The target is protein-export chaperone SecB from Balneolaceae.

Target sequence: MAKEKNLGFRISKLEDLGYTFQKPDESIATERINFSMETNIDLNPKHDKFSFILKPRFTTGKKNPKLIAELIFRIEFDFQELKSVLIKESEDTFTLPDQLIVTLFSISYSTMRGVFFEKSRGTMAERLILPIIDPAGILQRGESLQEDSKTKY

Starting binder, a minibinder of 73 residues: ESYFELWRDKDGDPDRLKASFTITAELEDDEDDPNYKRLIVRFSRPGHSEEYYFYFRVDKDGDLVFLYGEKRN

Co-folded model of the target and the binder:
Amino acid sequence: MAKEKNLGFRISKLEDLGYTFQKPDESIATERINFSMETNIDLNPKHDKFSFILKPRFTTGKKNPKLIAELIFRIEFDFQELKSVLIKESEDTFTLPDQLIVTLFSISYSTMRGVFFEKSRGTMAERLILPIIDPAGILQRGESLQEDSKTKY
Amino acid sequence: ESYFELWRDKDGDPDRLKASFTITAELEDDEDDPNYKRLIVRFSRPGHSEEYYFYFRVDKDGDLVFLYGEKRN
Repeated sequence: MAKEKNLGFRISKLEDLGYTFQKPDESIATERINFSMETNIDLNPKHDKFSFILKPRFTTGKKNPKLIAELIFRIEFDFQELKSVLIKESEDTFTLPDQLIVTLFSISYSTMRGVFFEKSRGTMAERLILPIIDPAGILQRGESLQEDSKTKY
Repeated sequence: ESYFELWRDKDGDPDRLKASFTITAELEDDEDDPNYKRLIVRFSRPGHSEEYYFYFRVDKDGDLVFLYGEKRN
């Protein structure tokens, strides 16, 4: 955390790449709603850019899930010196510190949640609440999970 | 060790580094007590997956109050 406080970054771009809503029929509307999200990371260290593409997807049904809503959202960060935190593992593989990834993902996911809410206004999809996912707690195994907290899902 | 391994995009722009993963989440009622719920979160990428369980109590307003979590895989 301390060495990352000397690393400047900012959100440089937010992109809504697409939103889909399909009204479920009445029988499917009573089933449990499933959440999944594909996530892609794309770095351009030469130009100090880091991007997430987040593709949250809500479906309903058990055997043959039916799409309710999907957003494709891209967020881009500018860094002062991205290479300084990049760890080379081999000629073709690299890593970033876990705390940095967790921080960027948390920002990106929270930002996406707001975009999804705005895109879904006026449809039943506005009631779909993206789950609060605390990547720090997941990755650090319980430090944030042991704090007194309240989560609304 | 980093949770996400980045790979050079050798067939495209080799100056770019990429990774991908999928998150799924499922909220379930507790089998024994309807005042409790659990959230199962799964992180997955090729050749690797992890599951985390988070346990909640449902308060009188219907809000989930976090109790504790555990890694199951």

Nothing here has been tested at the bench: the structures, and every effect on binding, are a model's predictions.

## Step 1: Y3->K

Y3 sits in the binder's N-terminal loop, where its ring only grazes D98 of the target. The mutation Y3->K swaps that aromatic ring for a long, positively charged chain. It is predicted to be tolerated, with no clear change in binding, so the starting design stays the reference. The new K3 forms a salt bridge with target E89 and rests against target T95, while the binder as a whole settles into a shifted pose. The new charge pair probably makes up for the little that the tyrosine contributed.

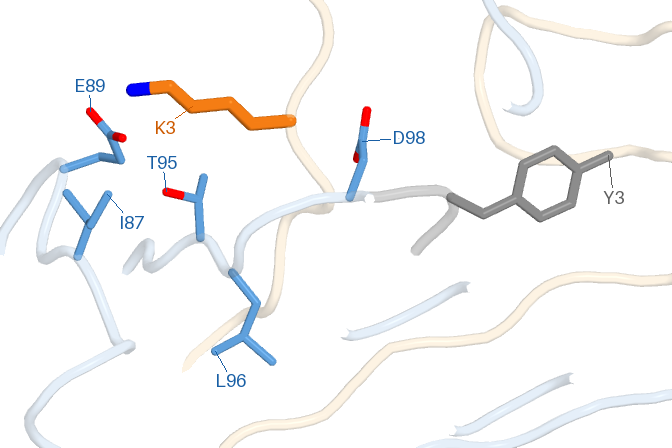
Close-up of Y3->K, with the old side chain in gray, the new one in orange and target residues I87, E89, T95, L96 and D98 in blue; the old binder is laid onto the new pose. These views use one predicted model apiece and draw its polar contacts as dashes; the text goes by what most predictions agree on, which may be fewer bonds.

## Step 2: L64->M

L64 lies on the binder's fourth strand and has no lasting contact with the target. L64->M replaces one hydrophobic side chain with another, longer and more flexible. The predicted effect on binding is neutral: the mutation is tolerated and the reference does not change. M64 finds no lasting partner on the target either, which is likely why so little happens.

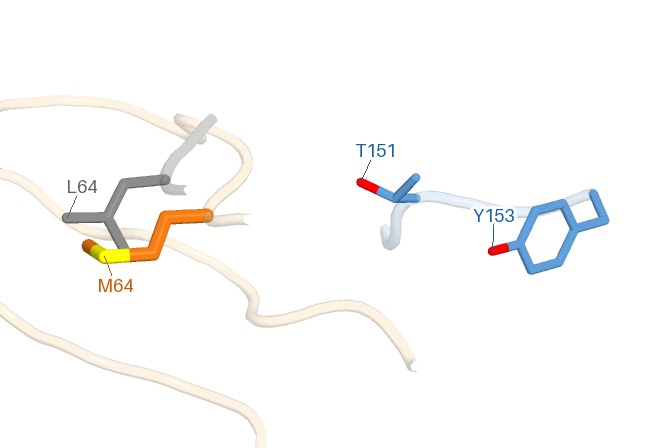
Close-up of L64->M, with target residues T151 and Y153 drawn.

## Step 3: W7->H, L17->F and S20->V

Three mutations arrive together. W7, in the loop, lies against target T93. L17 opens the first strand, pairing backbone to backbone with target L43 while its side chain touches L43, P45, L86 and F94. S20, further along that strand, sits against target N40. The set is W7->H, L17->F and S20->V.

Together they are predicted to be tolerated, and the reference is kept. H7 hydrogen-bonds to target T93. F17 keeps the backbone pairing and most of its neighbors, trading L86 for D92, and V20 touches target E38 as well as N40. Elsewhere, binder L6 loses T95, R8 loses its contact with F94, and K18 no longer rests against D42. A plausible reading is that these small gains and losses cancel.

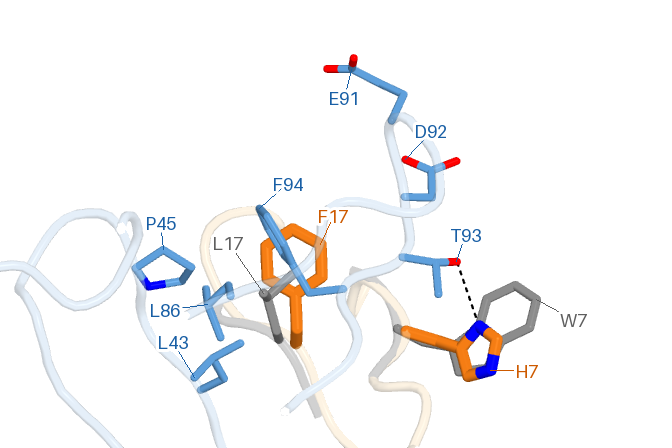
Close-up of W7->H and L17->F, with target residues L43, P45, L86, E91, D92, T93 and F94 drawn.

## Step 4: F21->H, I23->V and F43->H

F21 and I23 are neighbors on the binder's first strand. Both pair through their backbones, F21 with target T39 and I23 with target M37, and both side chains reach target F105. F43, on the second strand, lies against target I138. The mutations are F21->H, I23->V and F43->H.

This combination is predicted to be damaging to binding, so the reference stands. H21 and V23 keep their backbone pairing, but neither side chain touches F105 any longer, and H43 only brushes target L139. The pose shifts, and binder K18 loses its salt bridge with target D42. The likely cause is lost hydrophobic contact, though the set does not show which mutation matters most.

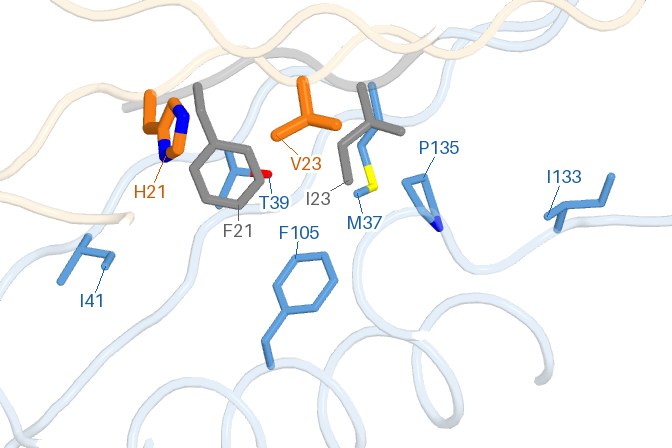
Close-up of F21->H and I23->V, with target residues M37, T39, I41, F105, I133 and P135 drawn.

## Step 5: Y3->H, F21->H and F54->L

F21->H returns in new company. Y3->H alters the loop residue that grazes target D98, and F54->L trims a third-strand phenylalanine that sits against target I138 and L145.

Binding is again predicted to suffer: the set is damaging, and the reference remains. H3 has no lasting contact. H21 now merely skims target T39 and N40, without its backbone hydrogen bond, and L54 holds I138 but lets go of L145. Binder L39 gains a contact with target P131, while L6 loses T95. Smaller or more polar side chains probably fill this greasy surface less well, but the three effects cannot be separated.

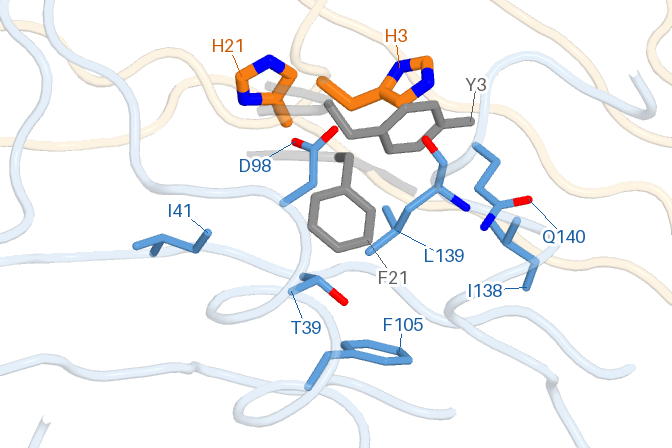
Close-up of Y3->H and F21->H, with target residues T39, I41, D98, F105, I138, L139 and Q140 drawn.

## Step 6: I23->V

Here I23->V is tried alone. In the reference, I23 pairs with the backbone of target M37 and its side chain rests on target F105. The shorter valine is predicted to be tolerated, with binding about level, and the reference is unchanged. V23 keeps the backbone pairing and lies against M37 instead of F105. Valine is still hydrophobic, which may be enough here. On its own, then, this mutation does not account for the loss predicted in step 4.

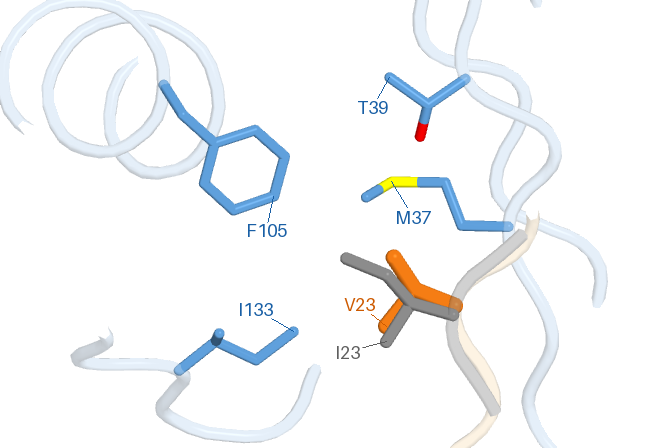
Close-up of I23->V, with target residues M37, T39, F105 and I133 drawn.

## Step 7: D15->N, F21->R and L67->F

D15, in the loop before the first strand, skirts target residues L43 to K46. F21 makes the contacts already described with target T39 and F105, and L67, on the fourth strand, has no lasting contact. The mutations are D15->N, F21->R and L67->F.

The set is predicted to be severely damaging, and the reference holds. The model no longer places the binder reliably, so no new contacts can be read. Putting a charged arginine where an aromatic ring met target F105 is a likely contributor, but the other two mutations cannot be cleared.

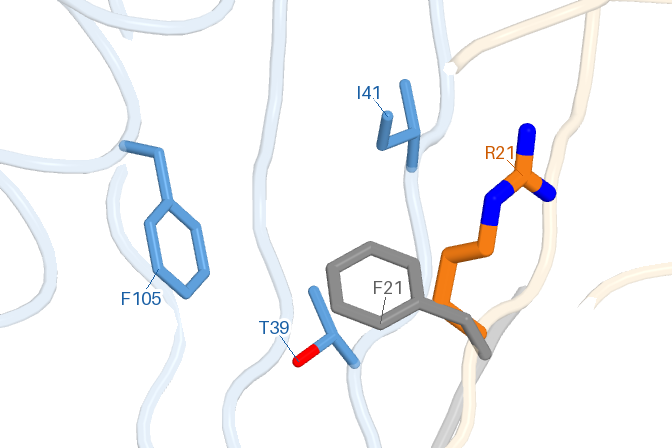
Close-up of F21->R, with target residues T39, I41 and F105 drawn.

## Step 8: V41->A

V41, on the second strand, just reaches target I138. V41->A shortens it to a single methyl group. Tested alone, the mutation is predicted to be damaging to binding, and the reference stays in place. A41 touches nothing on the target, and the pose shifts: binder F4 exchanges I41 for D98, L6 loses T95, and K18 loses its salt bridge with D42. So slight a direct contact hardly explains the result; the missing bulk may matter more to how the binder holds its shape.

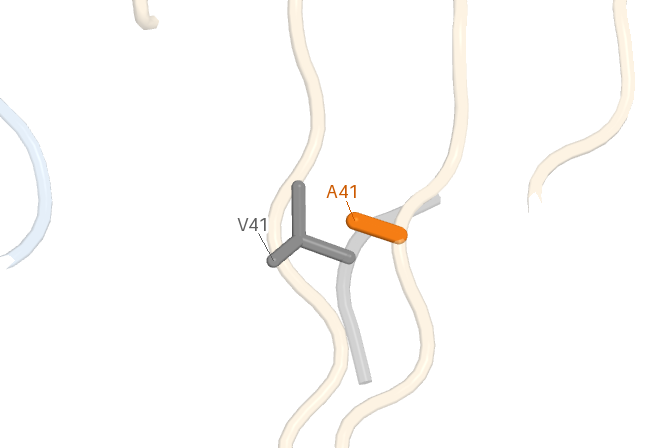
Close-up of V41->A, with the old binder laid onto the new pose and no target residue close enough to be drawn.

## Step 9: A19->L

A19 is a first-strand residue that pairs with the backbone of target I41 and rests against its side chain. A19->L adds bulk at that point. Binding is predicted to be about the same, so the mutation is tolerated and the reference carries on. L19 keeps both contacts with I41. Around it, binder F4 loses I41, L6 loses T95, and S20 trades its packing against N40 for a hydrogen bond to it. The larger side chain suits its hydrophobic neighbor but seems to gain nothing overall.

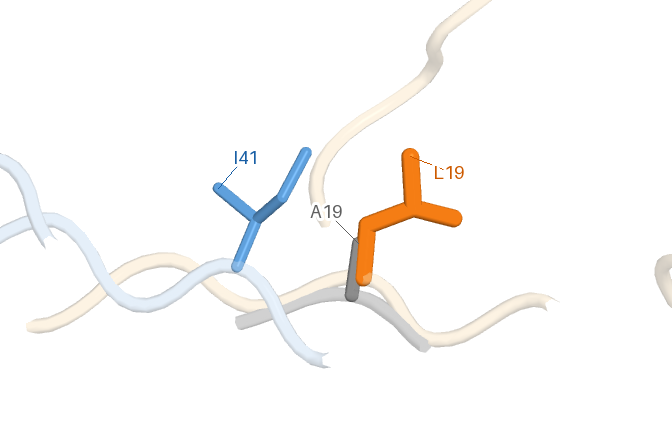
Close-up of A19->L, with target residue I41 drawn.

## Step 10: F66->V

F66, on the fourth strand, lightly touches target L145, E147 and S149. F66->V replaces the ring with a small branched side chain. The mutation is predicted to be tolerated, leaving the reference as it is. V66 settles against target L145 and T151, while L6 loses T95 and K18 loses its salt bridge with D42. The position probably accepts either hydrophobic residue because it sits at a lightly held part of the interface.

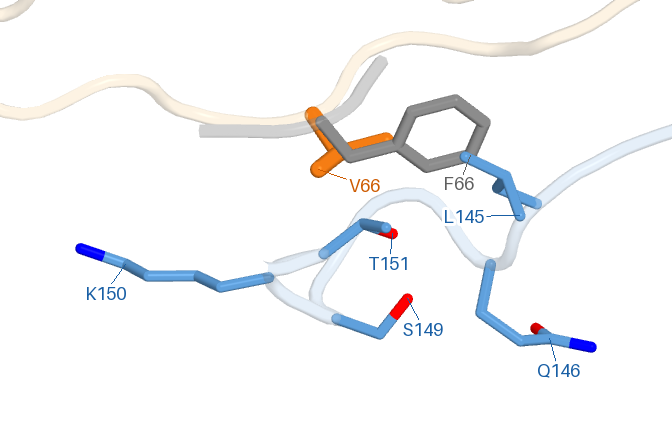
Close-up of F66->V, with the old binder laid onto the new pose and target residues L145, Q146, S149, K150 and T151 drawn.

## Step 11: E1->Q, L39->F and F43->Y

E1, at the start of the chain, and L39, on the second strand, have no lasting target contact in the reference. F43, also on the second strand, sits against target I138. The mutations are E1->Q, L39->F and F43->Y.

As a set they are predicted to be tolerated, with no clear shift in binding, and the reference stays. Q1 remains free, F39 reaches target P131, and Y43 touches both I138 and L139. Tyrosine keeps the aromatic ring at position 43, which probably helps it fit.

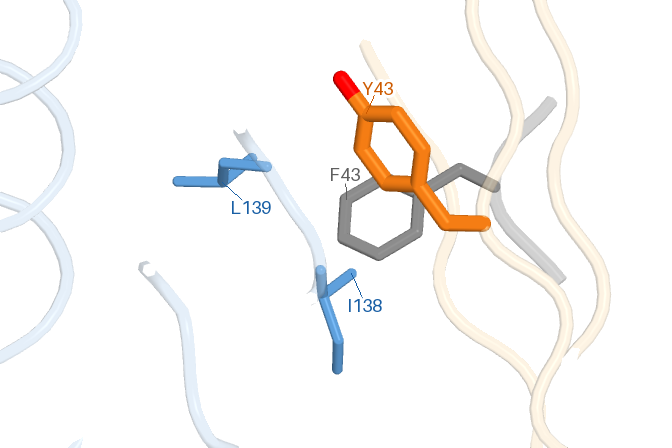
Close-up of F43->Y, with target residues I138 and L139 drawn.

## Step 12: L6->K, R8->Y and R16->A

All three positions lie in the loop ahead of the first strand. L6 nestles among target L43, T95 and L96 and pairs with the backbone of F94. R8 forms a salt bridge with target D92, and its side chain hydrogen-bonds to the backbone of E91. R16 forms a salt bridge with target D42. The mutations are L6->K, R8->Y and R16->A.

A large loss of binding is predicted: the set is severely damaging, and the reference is retained. No trustworthy placement of the binder survives, so the new side chains cannot be assigned contacts. The set puts a charge into a hydrophobic site and removes two charge pairs, a likely but undivided cause.

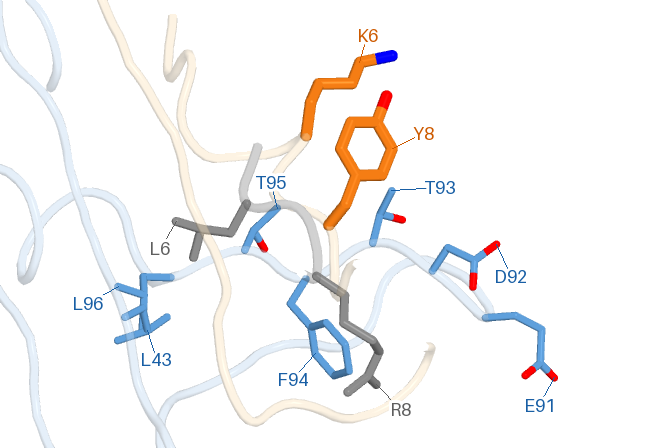
Close-up of L6->K and R8->Y, with target residues L43, E91, D92, T93, F94, T95 and L96 drawn.

## Step 13: K10->A

K10, in the same loop, makes a salt bridge with target D92. K10->A removes the charge and most of the side chain. The mutation is predicted to be tolerated, and the reference does not move. A10 has no lasting contact. Binder R8 also pairs with D92, so K10's charge may be partly redundant.

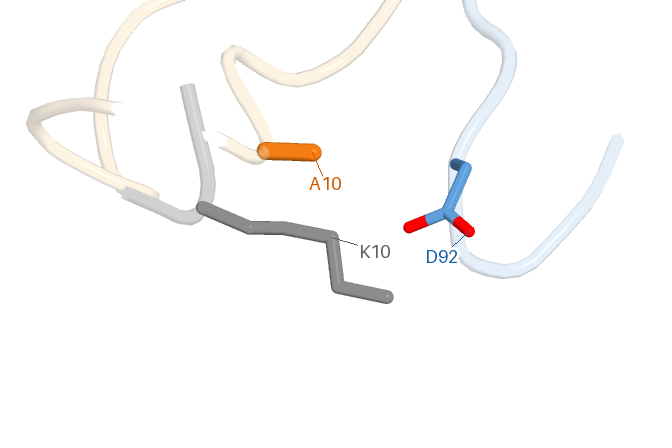
Close-up of K10->A, with target residue D92 drawn.

## Step 14: R38->I

R38 lies on the second strand without a lasting target contact. R38->I exchanges a long, charged side chain for a compact hydrophobic one. It is predicted to be advantageous, a plain gain in binding, and the design carrying I38 becomes the reference.

I38 does not touch the target either. The changes are elsewhere: binder S2 hydrogen-bonds to D98, S20 hydrogen-bonds to N40, and F54 reaches R141, while F4 loses I41. These contacts do not fully explain the gain. Isoleucine is well suited to strands, so a steadier binder is one possible reason.

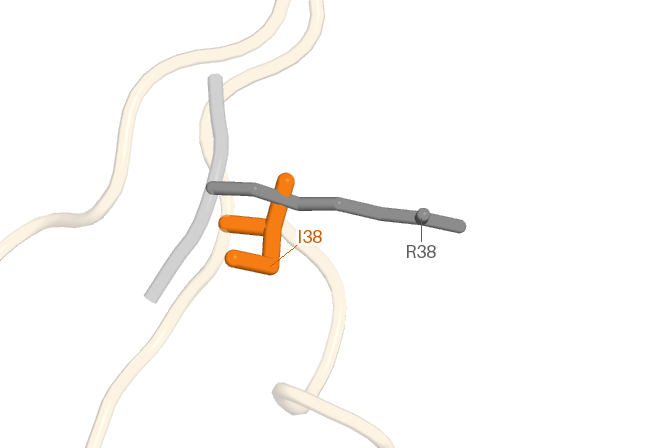
Close-up of R38->I, with no target residue close enough to be drawn.

## Step 15: E28->D, F54->L and F56->W

E28, on the first strand, grazes target R32. F54, on the third, now lies against target I138, R141 and G142, and its neighbor F56 has no lasting contact. The mutations are E28->D, F54->L and F56->W.

The combination is predicted to be tolerated, so the I38 design remains the reference. D28 forms a salt bridge with R32, L54 touches G137 and I138, and W56 lies against D134. The new contacts probably offset what the smaller leucine gives up.

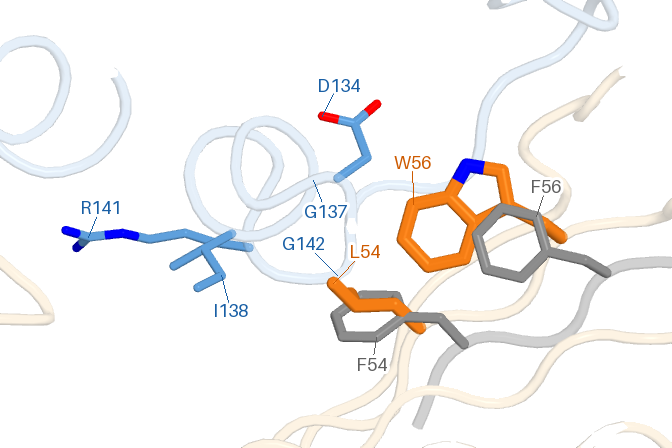
Close-up of F54->L and F56->W, with target residues D134, G137, I138, R141 and G142 drawn.

## Step 16: L17->I

L17 pairs with the backbone of target L43 and touches L43, P45, L86 and F94. L17->I keeps the size and changes the branching. Binding is predicted to hold steady; the mutation is tolerated and the reference stays. I17 retains the backbone pairing and the contacts with P45 and F94. Binder S2 loses T95, L6 loses L43, and R8 comes near target K88, a like charge. The preserved hydrophobic character likely limits the cost.

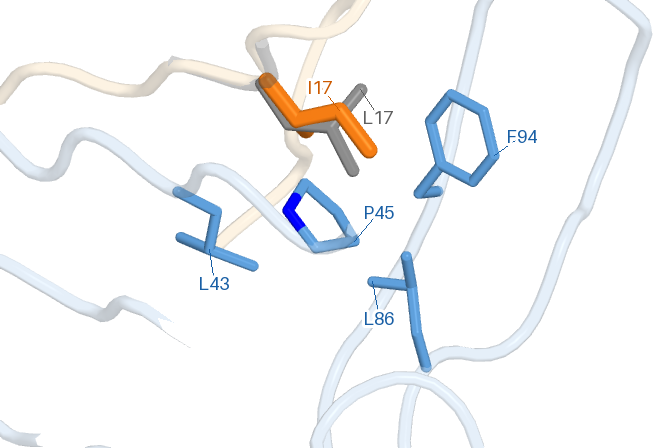
Close-up of L17->I, with target residues L43, P45, L86 and F94 drawn.

## Step 17: A25->M, L64->R and G69->A

A25, at the far end of the first strand, pairs with the backbone of target F35 but offers little side chain. L64 and G69, both on the fourth strand, have no lasting contact. The mutations are A25->M, L64->R and G69->A.

Together they are predicted to be advantageous, again a plain gain, and this design becomes the reference. M25 keeps the backbone pairing and covers target F35, P131 and I133. The side chain of R64 hydrogen-bonds to the backbone of I132, and A69 touches L145. Binder E28 gains a salt bridge with K62, though I23 loses F105. Added contact at all three positions is the likely reason; their shares are unknown.

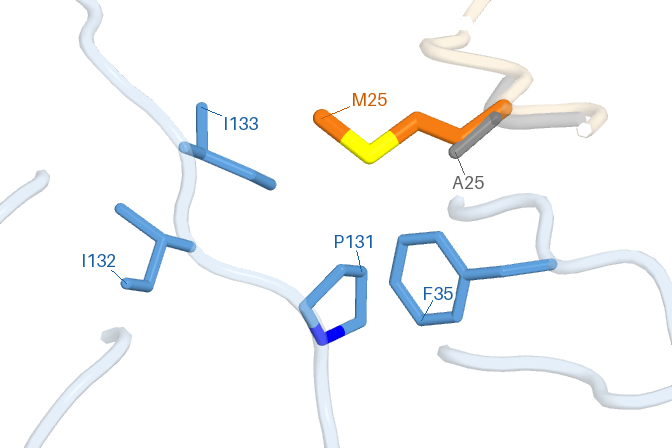
Close-up of A25->M, with target residues F35, P131, I132 and I133 drawn.

The last design is the overall best, with a large predicted gain in binding over the start. It carries A25->M, R38->I, L64->R and G69->A.

Final binder sequence: ESYFELWRDKDGDPDRLKASFTITMELEDDEDDPNYKILIVRFSRPGHSEEYYFYFRVDKDGDRVFLYAEKRN

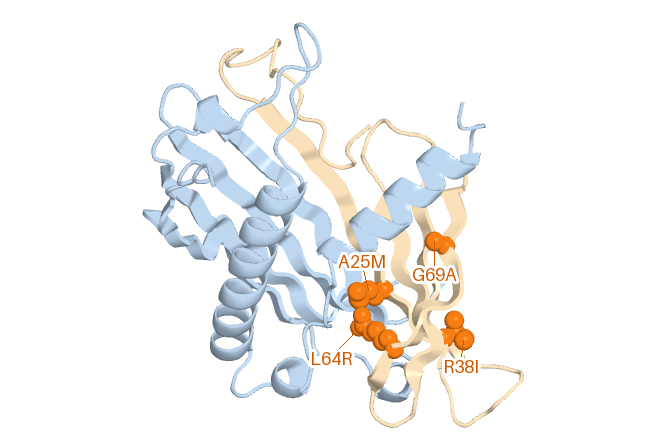
The whole final complex, with the target in pale blue, the binder in pale orange and the side chains that differ from the start shown as orange spheres.

## What this target wants from a binder

The predictions favor a first strand that pairs with the target's own edge: binder positions 17, 19, 21, 23 and 25 meet target L43, I41, T39, M37 and F35 through their backbones. The side chains there should be hydrophobic. Positions 17, 19 and 23 accept changes of hydrophobic shape, whereas position 21 is best left as phenylalanine, facing target F105. Histidine and arginine at 21 appear only in damaging sets, so the warning is strong but not isolated. At 25, methionine is favored for reaching F35, P131 and I133, though it was tested only with two other mutations.

In the loop, a hydrophobic residue at 6 suits target L43, T95 and L96, while arginines at 8 and 16 answer the acidic D92 and D42. Changing all three together is severely damaging; which one matters most is open. K10 looks dispensable.

Toward target I138 and L145, positions 43 and 54 suit hydrophobic or aromatic side chains. Tyrosine at 43 and leucine at 54 each appear in a tolerated set, while histidine at 43 appears only in a damaging one. At 64, arginine can reach the backbone of I132, again with its own share unproven.

Residues with little or no target contact count too. Isoleucine is favored over arginine at 38, and valine over alanine at 41, both from single mutations. The predictions therefore advise against trimming strand side chains merely because they sit away from the target, and against placing polar or charged groups where the binder meets its hydrophobic surface.